# A nanobody against a DUF4340 domain-containing protein

The target is a DUF4340 domain-containing protein from Anaerolineae.

Target sequence: MNELIEVTYTSDAGSILPELQWHEEIIVNEDAVTFLRNGKTPDTKVNAGTWNVQTDEKTLQALFSALKNVDCANIKRIEPTDPPDGGGTETYILRFADETTCSLYFDPGTSYENGDFVVKPVQNFMQALAFPPEALNRYID

Starting nanobody, numbered sequentially along the chain: DVQLQASGGGSVQAGGSLRLSCVASQNILFMNTLGWYRQVPGSQRERVALIKEVRITYAGSVEGRFTISRDNAKNSIYLQMNNLKPEDSAVYYCRASGRDDYWGQGTQVTVSS

All structures and outcomes here are computed rather than measured, and any change in binding reflects how a structure prediction model rates that variant's interface.

## CDR3 and its partners in CDR1

The first variant combines L29→I in the binder's CDR1 with R99→W in CDR3, and it ranks better than the start. I29 touches the same target residues as the leucine: F35, F131 and L136. R99 formed a salt bridge with target E90 and lay against F106, V119 and Q123. W99 hydrogen-bonds to E90 and rests against Y9, Q123 and M126, while binder F30 loses touch with target Y9 and F35. An indole offers both a hydrogen-bond donor and a broad nonpolar face, which may suit this mixed surface, though this variant cannot separate the two changes. It becomes the incumbent, the design to beat.

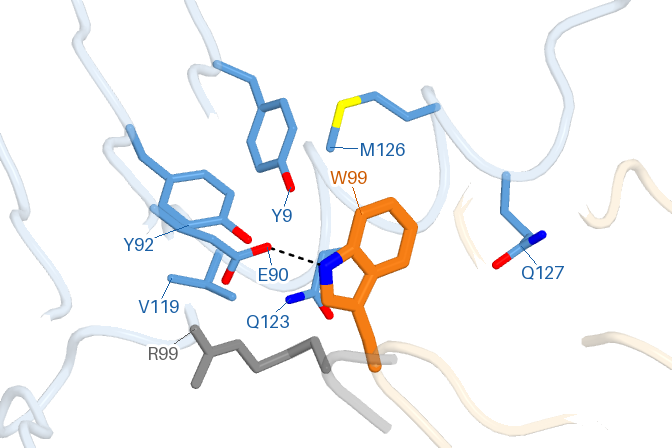
R99→W near target Y9, E90, Q123 and M126, with the old side chain gray, the new one orange and target residues blue. Dashes in these pictures mark polar contacts in a single prediction; the text counts only contacts that most of the models share.

Next door in CDR3, G98→R ranks about level with the incumbent. The glycine had no steady contact, whereas the arginine hydrogen-bonds to target Y9 and S11 and forms a salt bridge with E90. It also brings its positive charge near target R138, which trades a hydrogen bond with binder N32 for a salt bridge with binder E53. Gains and costs may cancel, and G98 stays.

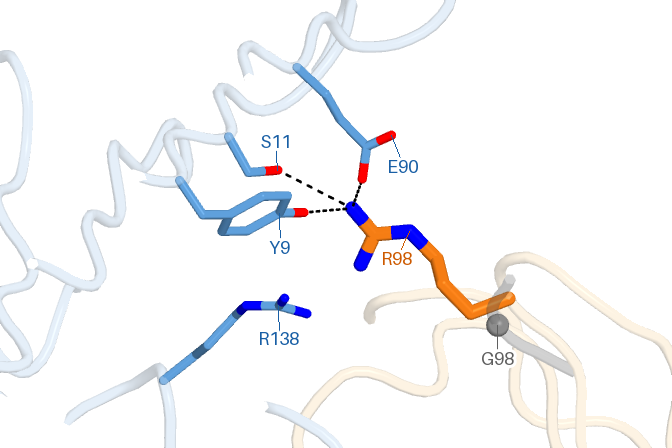
G98→R with target Y9, S11, E90 and R138.

## Along CDR1

Changing N27→L, I29→N, F30→Y and M31→V together ranks far worse. The model cannot place this variant with confidence, so only the old contacts are informative. Binder N27 hydrogen-bonded to the target backbone, I29 and F30 covered nonpolar residues around target F131, and M31 only grazed Q127. Making positions 29 and 30 more polar may be costly, but no single change can be blamed.

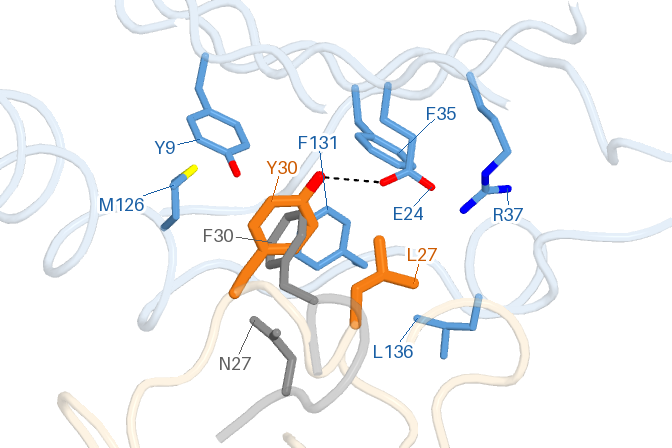
F30→Y and N27→L near target F35, M126, F131 and L136.

On its own, N27→T comes out ahead in the prediction. The asparagine hydrogen-bonded to the backbone of target M126, Q127 and L129 and touched F131. Threonine gives these up, keeps the hydrogen bond from its own backbone to Q127 and nestles against that residue. Binder I29 also loses contact with target F35. The contacts do not explain the gain, although a compact side chain may fit more easily beside the target helix. T27 joins the incumbent.

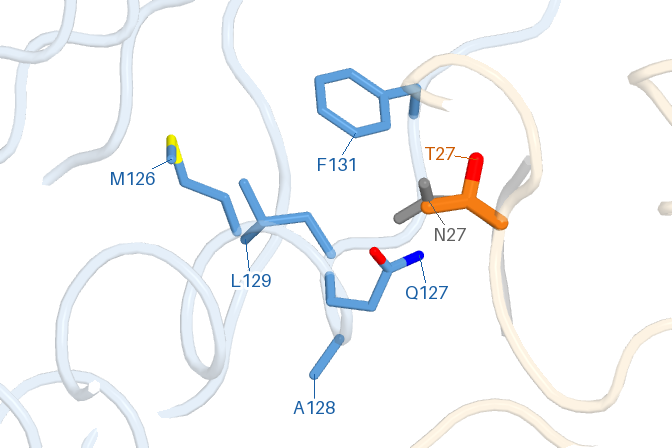
N27→T beside target M126, Q127, L129 and F131.

The pair F30→M and N32→W underperforms badly in silico. Binder F30 sat against target I26, M126 and F131, and binder N32 hydrogen-bonded to R138. The variant exchanges a rigid ring for a flexible chain and a small amide for a bulky ring. Either could be responsible, and no reliable binding arrangement emerges to tell them apart.

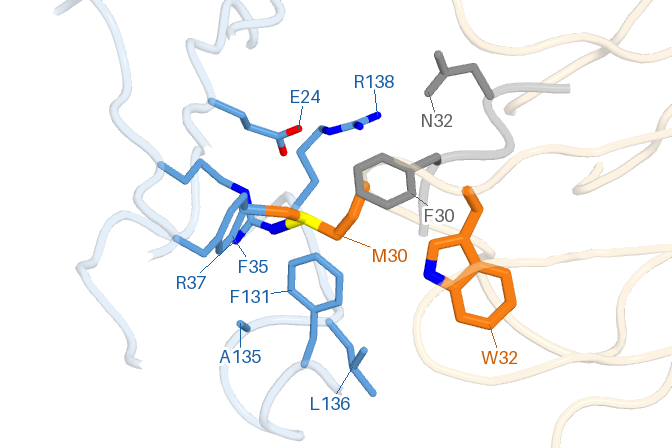
F30→M and N32→W near target F35, F131, L136 and R138.

F30→D alone falls far behind in the prediction. The model again finds no convincing placement, but this time the loss belongs to one position. Aspartate removes the ring that met target I26, M126 and F131, and burying its charge among those nonpolar side chains would probably be expensive.

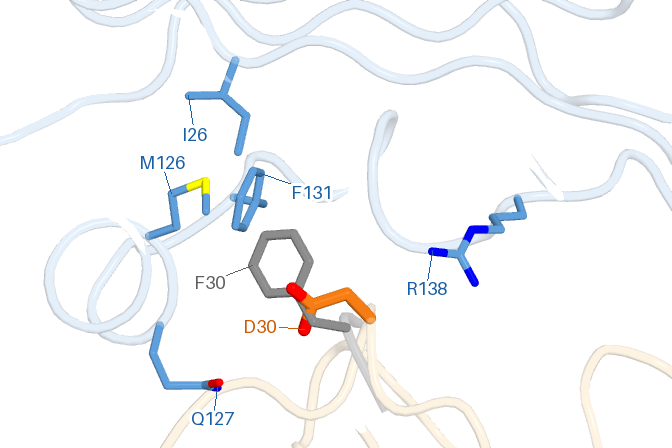
F30→D near target I26, M126 and F131, with the variant laid onto the earlier design's pose.

With F30→A and N32→H, the variant ranks far worse and its position on the target is uncertain. Alanine is nonpolar but presumably too small to fill the phenylalanine's space, and histidine may not reproduce the asparagine's hydrogen bond to target R138. Their effects cannot be separated, and the incumbent keeps F30 and N32.

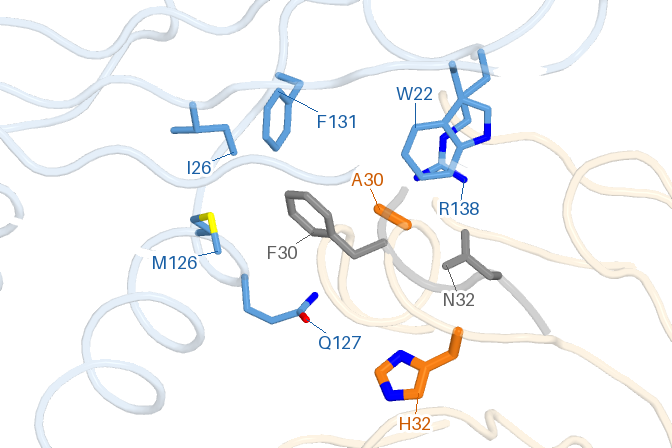
F30→A and N32→H near target I26, F131 and R138, with the variant laid onto the earlier design's pose.

## In and around CDR2

V54→L in CDR2 ranks worse. Both side chains touch target L20 and Y139, and the variant even gains a salt bridge between binder E53 and target R138. The contacts leave the decline unexplained. Valine's shorter shape may simply fit better, and it is retained.

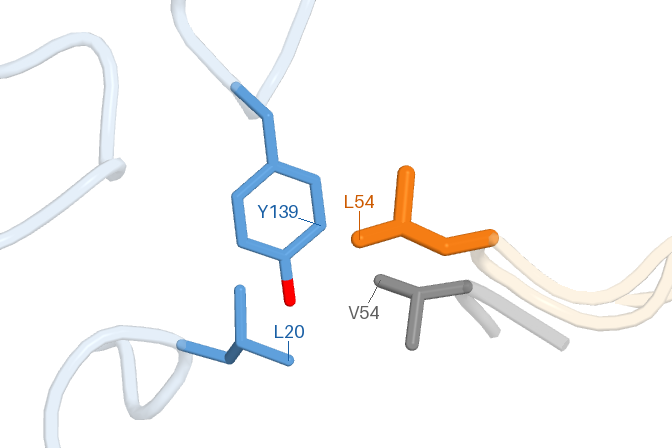
V54→L with target L20 and Y139.

Combining T33→S in CDR1 with R55→D in CDR2 leaves the ranking essentially unchanged. Neither binder position makes steady contact with the target before or after, which probably explains why even a charge reversal is tolerated. The incumbent stays as it is.

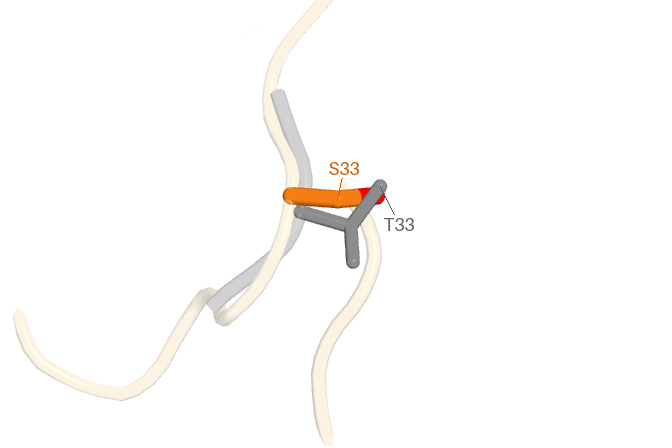
T33→S, with no target residue close enough to be drawn.

## Position 99 and the CDR1 loop

The reversion W99→R underperforms by a wide margin in silico. Arginine recovers its salt bridge with target E90 and its contacts with F106 and V119, but loses the tryptophan's contacts with Y9 and M126. CDR1 is affected too: binder T27 loses its backbone hydrogen bond to target Q127, and binder F30 no longer touches M126. Because this change stands alone, it shows that the prediction prefers W99, probably because the ring's fit is worth more than the charge pair.

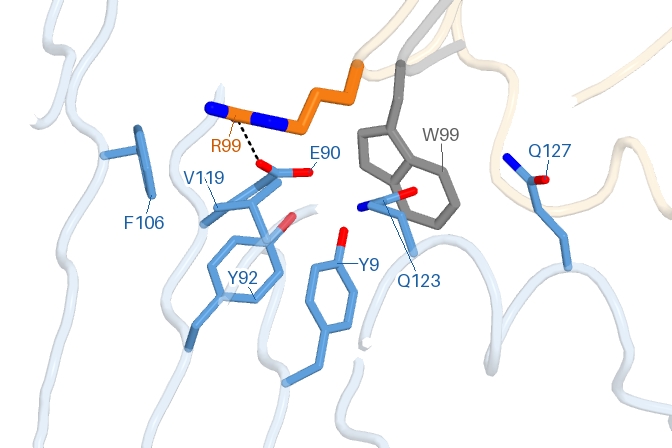
W99→R among target Y9, E90, F106, V119 and Q123.

T27→N with I29→W comes out far behind, and the model settles on no dependable complex. Binder T27 lay against target Q127, and I29 against F131 and L136. Earlier designs were placed confidently with N27, so suspicion falls on the tryptophan, which may be too large for that spot. It is not tested alone, however.

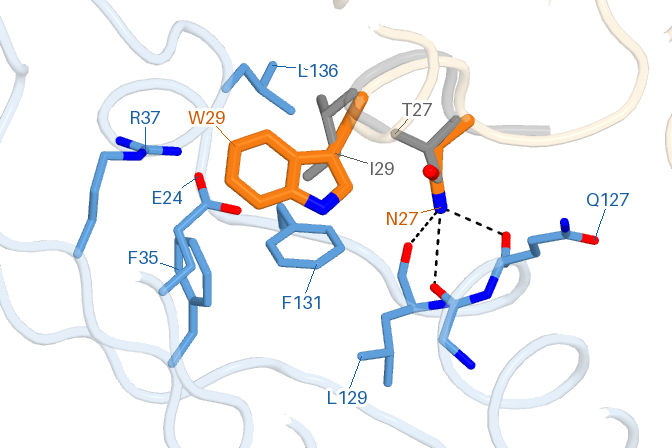
I29→W and T27→N near target F35, Q127, F131 and L136.

Pairing T33→S with W99→R also ranks far worse. Binder S33 remains out of steady contact, and R99 again pairs with target E90 while missing Y9 and M126. Binder Y102 gains a hydrogen bond to target Q127, but T27 loses its own. Losing the tryptophan is enough to account for the result, and the incumbent stands.

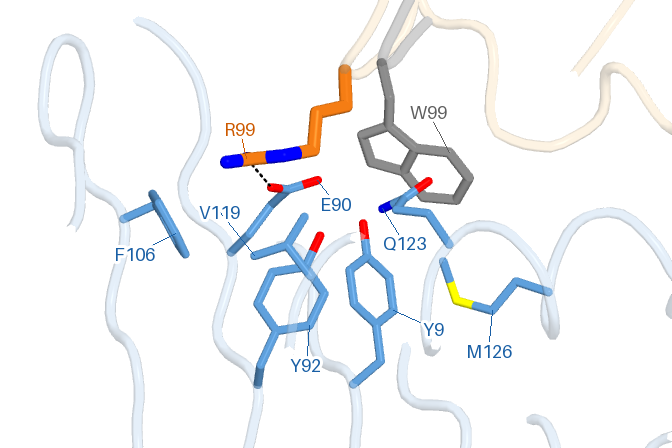
W99→R with target Y9, E90, V119, Q123 and M126.

## Across the three loops

A variant carrying F30→W, T33→S, R55→D and G98→R outperforms the incumbent in silico. W30 keeps the phenylalanine's contacts with target I26, M126 and F131, adds F35 and Q127, and hydrogen-bonds to the backbone of M126. Binder R98 hydrogen-bonds to target Y9 and S11, still close to the like charge of R138, while binder S33 and D55 make no steady contact. The other changes made little difference earlier, so the larger ring with its NH donor is the likeliest source of the gain, though no variant isolates it. All four changes are carried forward.

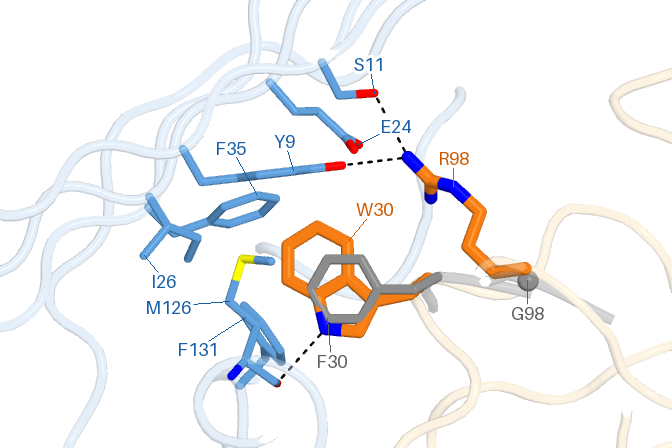
F30→W and G98→R among target Y9, S11, I26, F35, M126 and F131.

Together, W30→F, E53→Y, V54→P and R98→K rank far worse. The binder shifts on the target, and F30 reaches target E24 and R138 but loses M126 and Q127. In CDR2, Y53 replaces the glutamate's salt bridge to target R138 with contacts to L20, Y139 and D141, while P54 loses Y139 and only brushes L20. Binder K98 keeps the arginine's hydrogen bonds, but W99 slips off target Y9 and Q123, and T27 loses its bond to Q127. The new contacts apparently cannot compensate for the displaced ones, and the cause could lie in any of the changes.

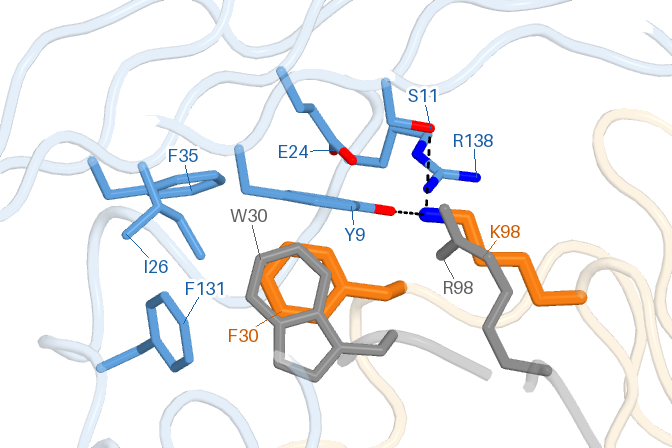
W30→F and R98→K near target Y9, S11, E24, F35, F131 and R138.

For T27→V with W99→Y, the prediction puts the variant far behind, with no trustworthy placement. Valine has threonine's shape without its hydroxyl. Tyrosine is aromatic, but its smaller ring and differently placed donor may not both cover target Y9, Q123 and M126 and reach E90. Either change could matter.

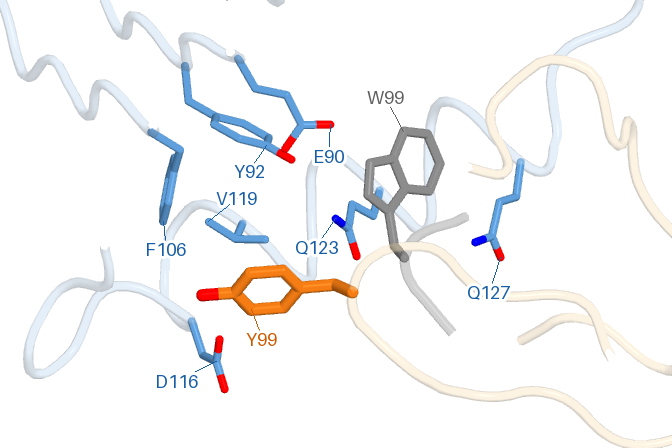
W99→Y near target E90, Y92, V119 and Q123.

T27→Y combined with E53→L underperforms severely in silico, leaving the binding arrangement unresolved. Tyrosine adds considerable bulk where a small residue met target Q127, and leucine cannot form the glutamate's salt bridge with target R138. Both are plausible costs.

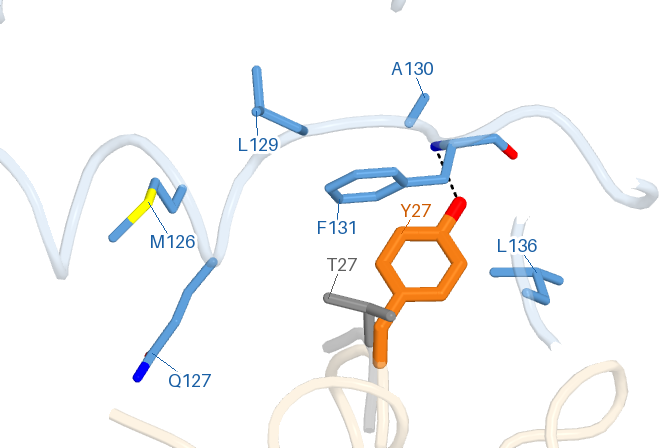
T27→Y beside target M126, Q127, L129 and F131.

Making I29→L, W30→Y, R98→Y and W99→L at once ranks far worse, and the model cannot dock the variant convincingly. Leucine at 29 was workable in the starting design, so losing both tryptophans is a likelier explanation. Tyrosine at 98 may also miss the arginine's hydrogen bonds to target Y9 and S11. The incumbent is kept.

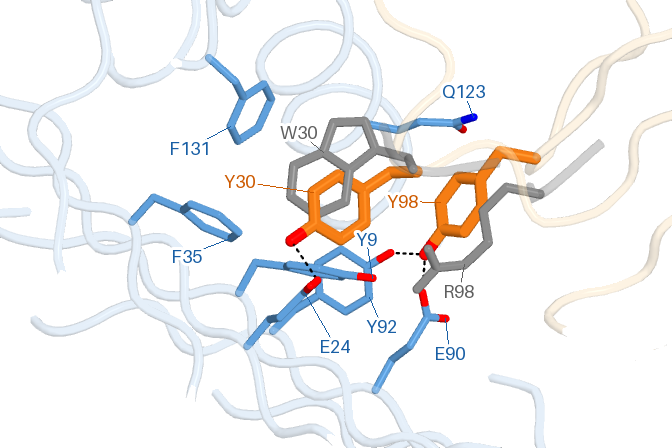
W30→Y and R98→Y near target Y9, E24, F35, E90 and F131.

## The assembled interface

The best design carries N27→T, L29→I, F30→W, T33→S, R55→D, G98→R and R99→W. It ranks far better than the start, and its interface is predicted with confidence.

Final nanobody: DVQLQASGGGSVQAGGSLRLSCVASQTIIWMNSLGWYRQVPGSQRERVALIKEVDITYAGSVEGRFTISRDNAKNSIYLQMNNLKPEDSAVYYCRASRWDDYWGQGTQVTVSS

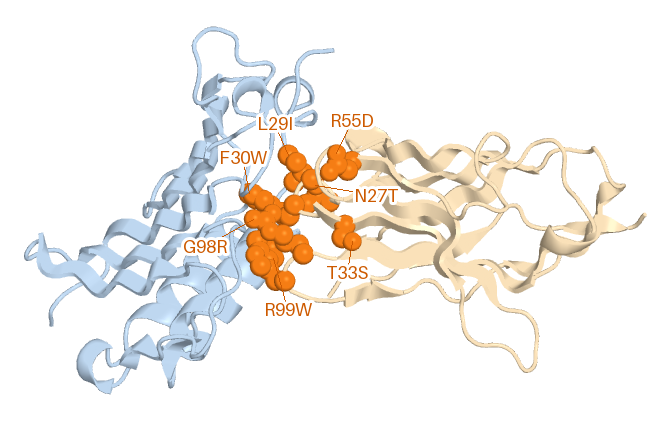
The whole final complex, with the target pale blue, the binder pale orange and the side chains that differ from the start as orange spheres.

## What this target wants

The predictions favor large aromatic side chains at two binder positions. W30 covers the nonpolar patch of target I26, F35, M126 and F131 and hydrogen-bonds to the backbone of M126. W99 lies against target Y9, Q123 and M126 and hydrogen-bonds to E90. Phenylalanine is workable at 30, but aspartate there and arginine at 99 each rank far worse as single changes.

Around these anchors, the model prefers modest sizes: threonine at binder position 27 beside target Q127, and valine over leucine at 54 against L20 and Y139. At 29, the best design has a medium aliphatic residue against target F131 and L136, though isoleucine is never compared with leucine alone. Binder E53 pairs with target R138, and every variant replacing it also carries other changes, so keeping it is the cautious choice. Framework residues V2 and N72 meet target Q127 and L136 but are untested.

Binder positions 33 and 55 appear tolerant, and R98 adds hydrogen bonds without a clear predicted benefit of its own. The predictions argue against burying a charge at 30, giving up the ring at 99 for a salt bridge and, more tentatively, crowding 27 or 29 with bulky rings.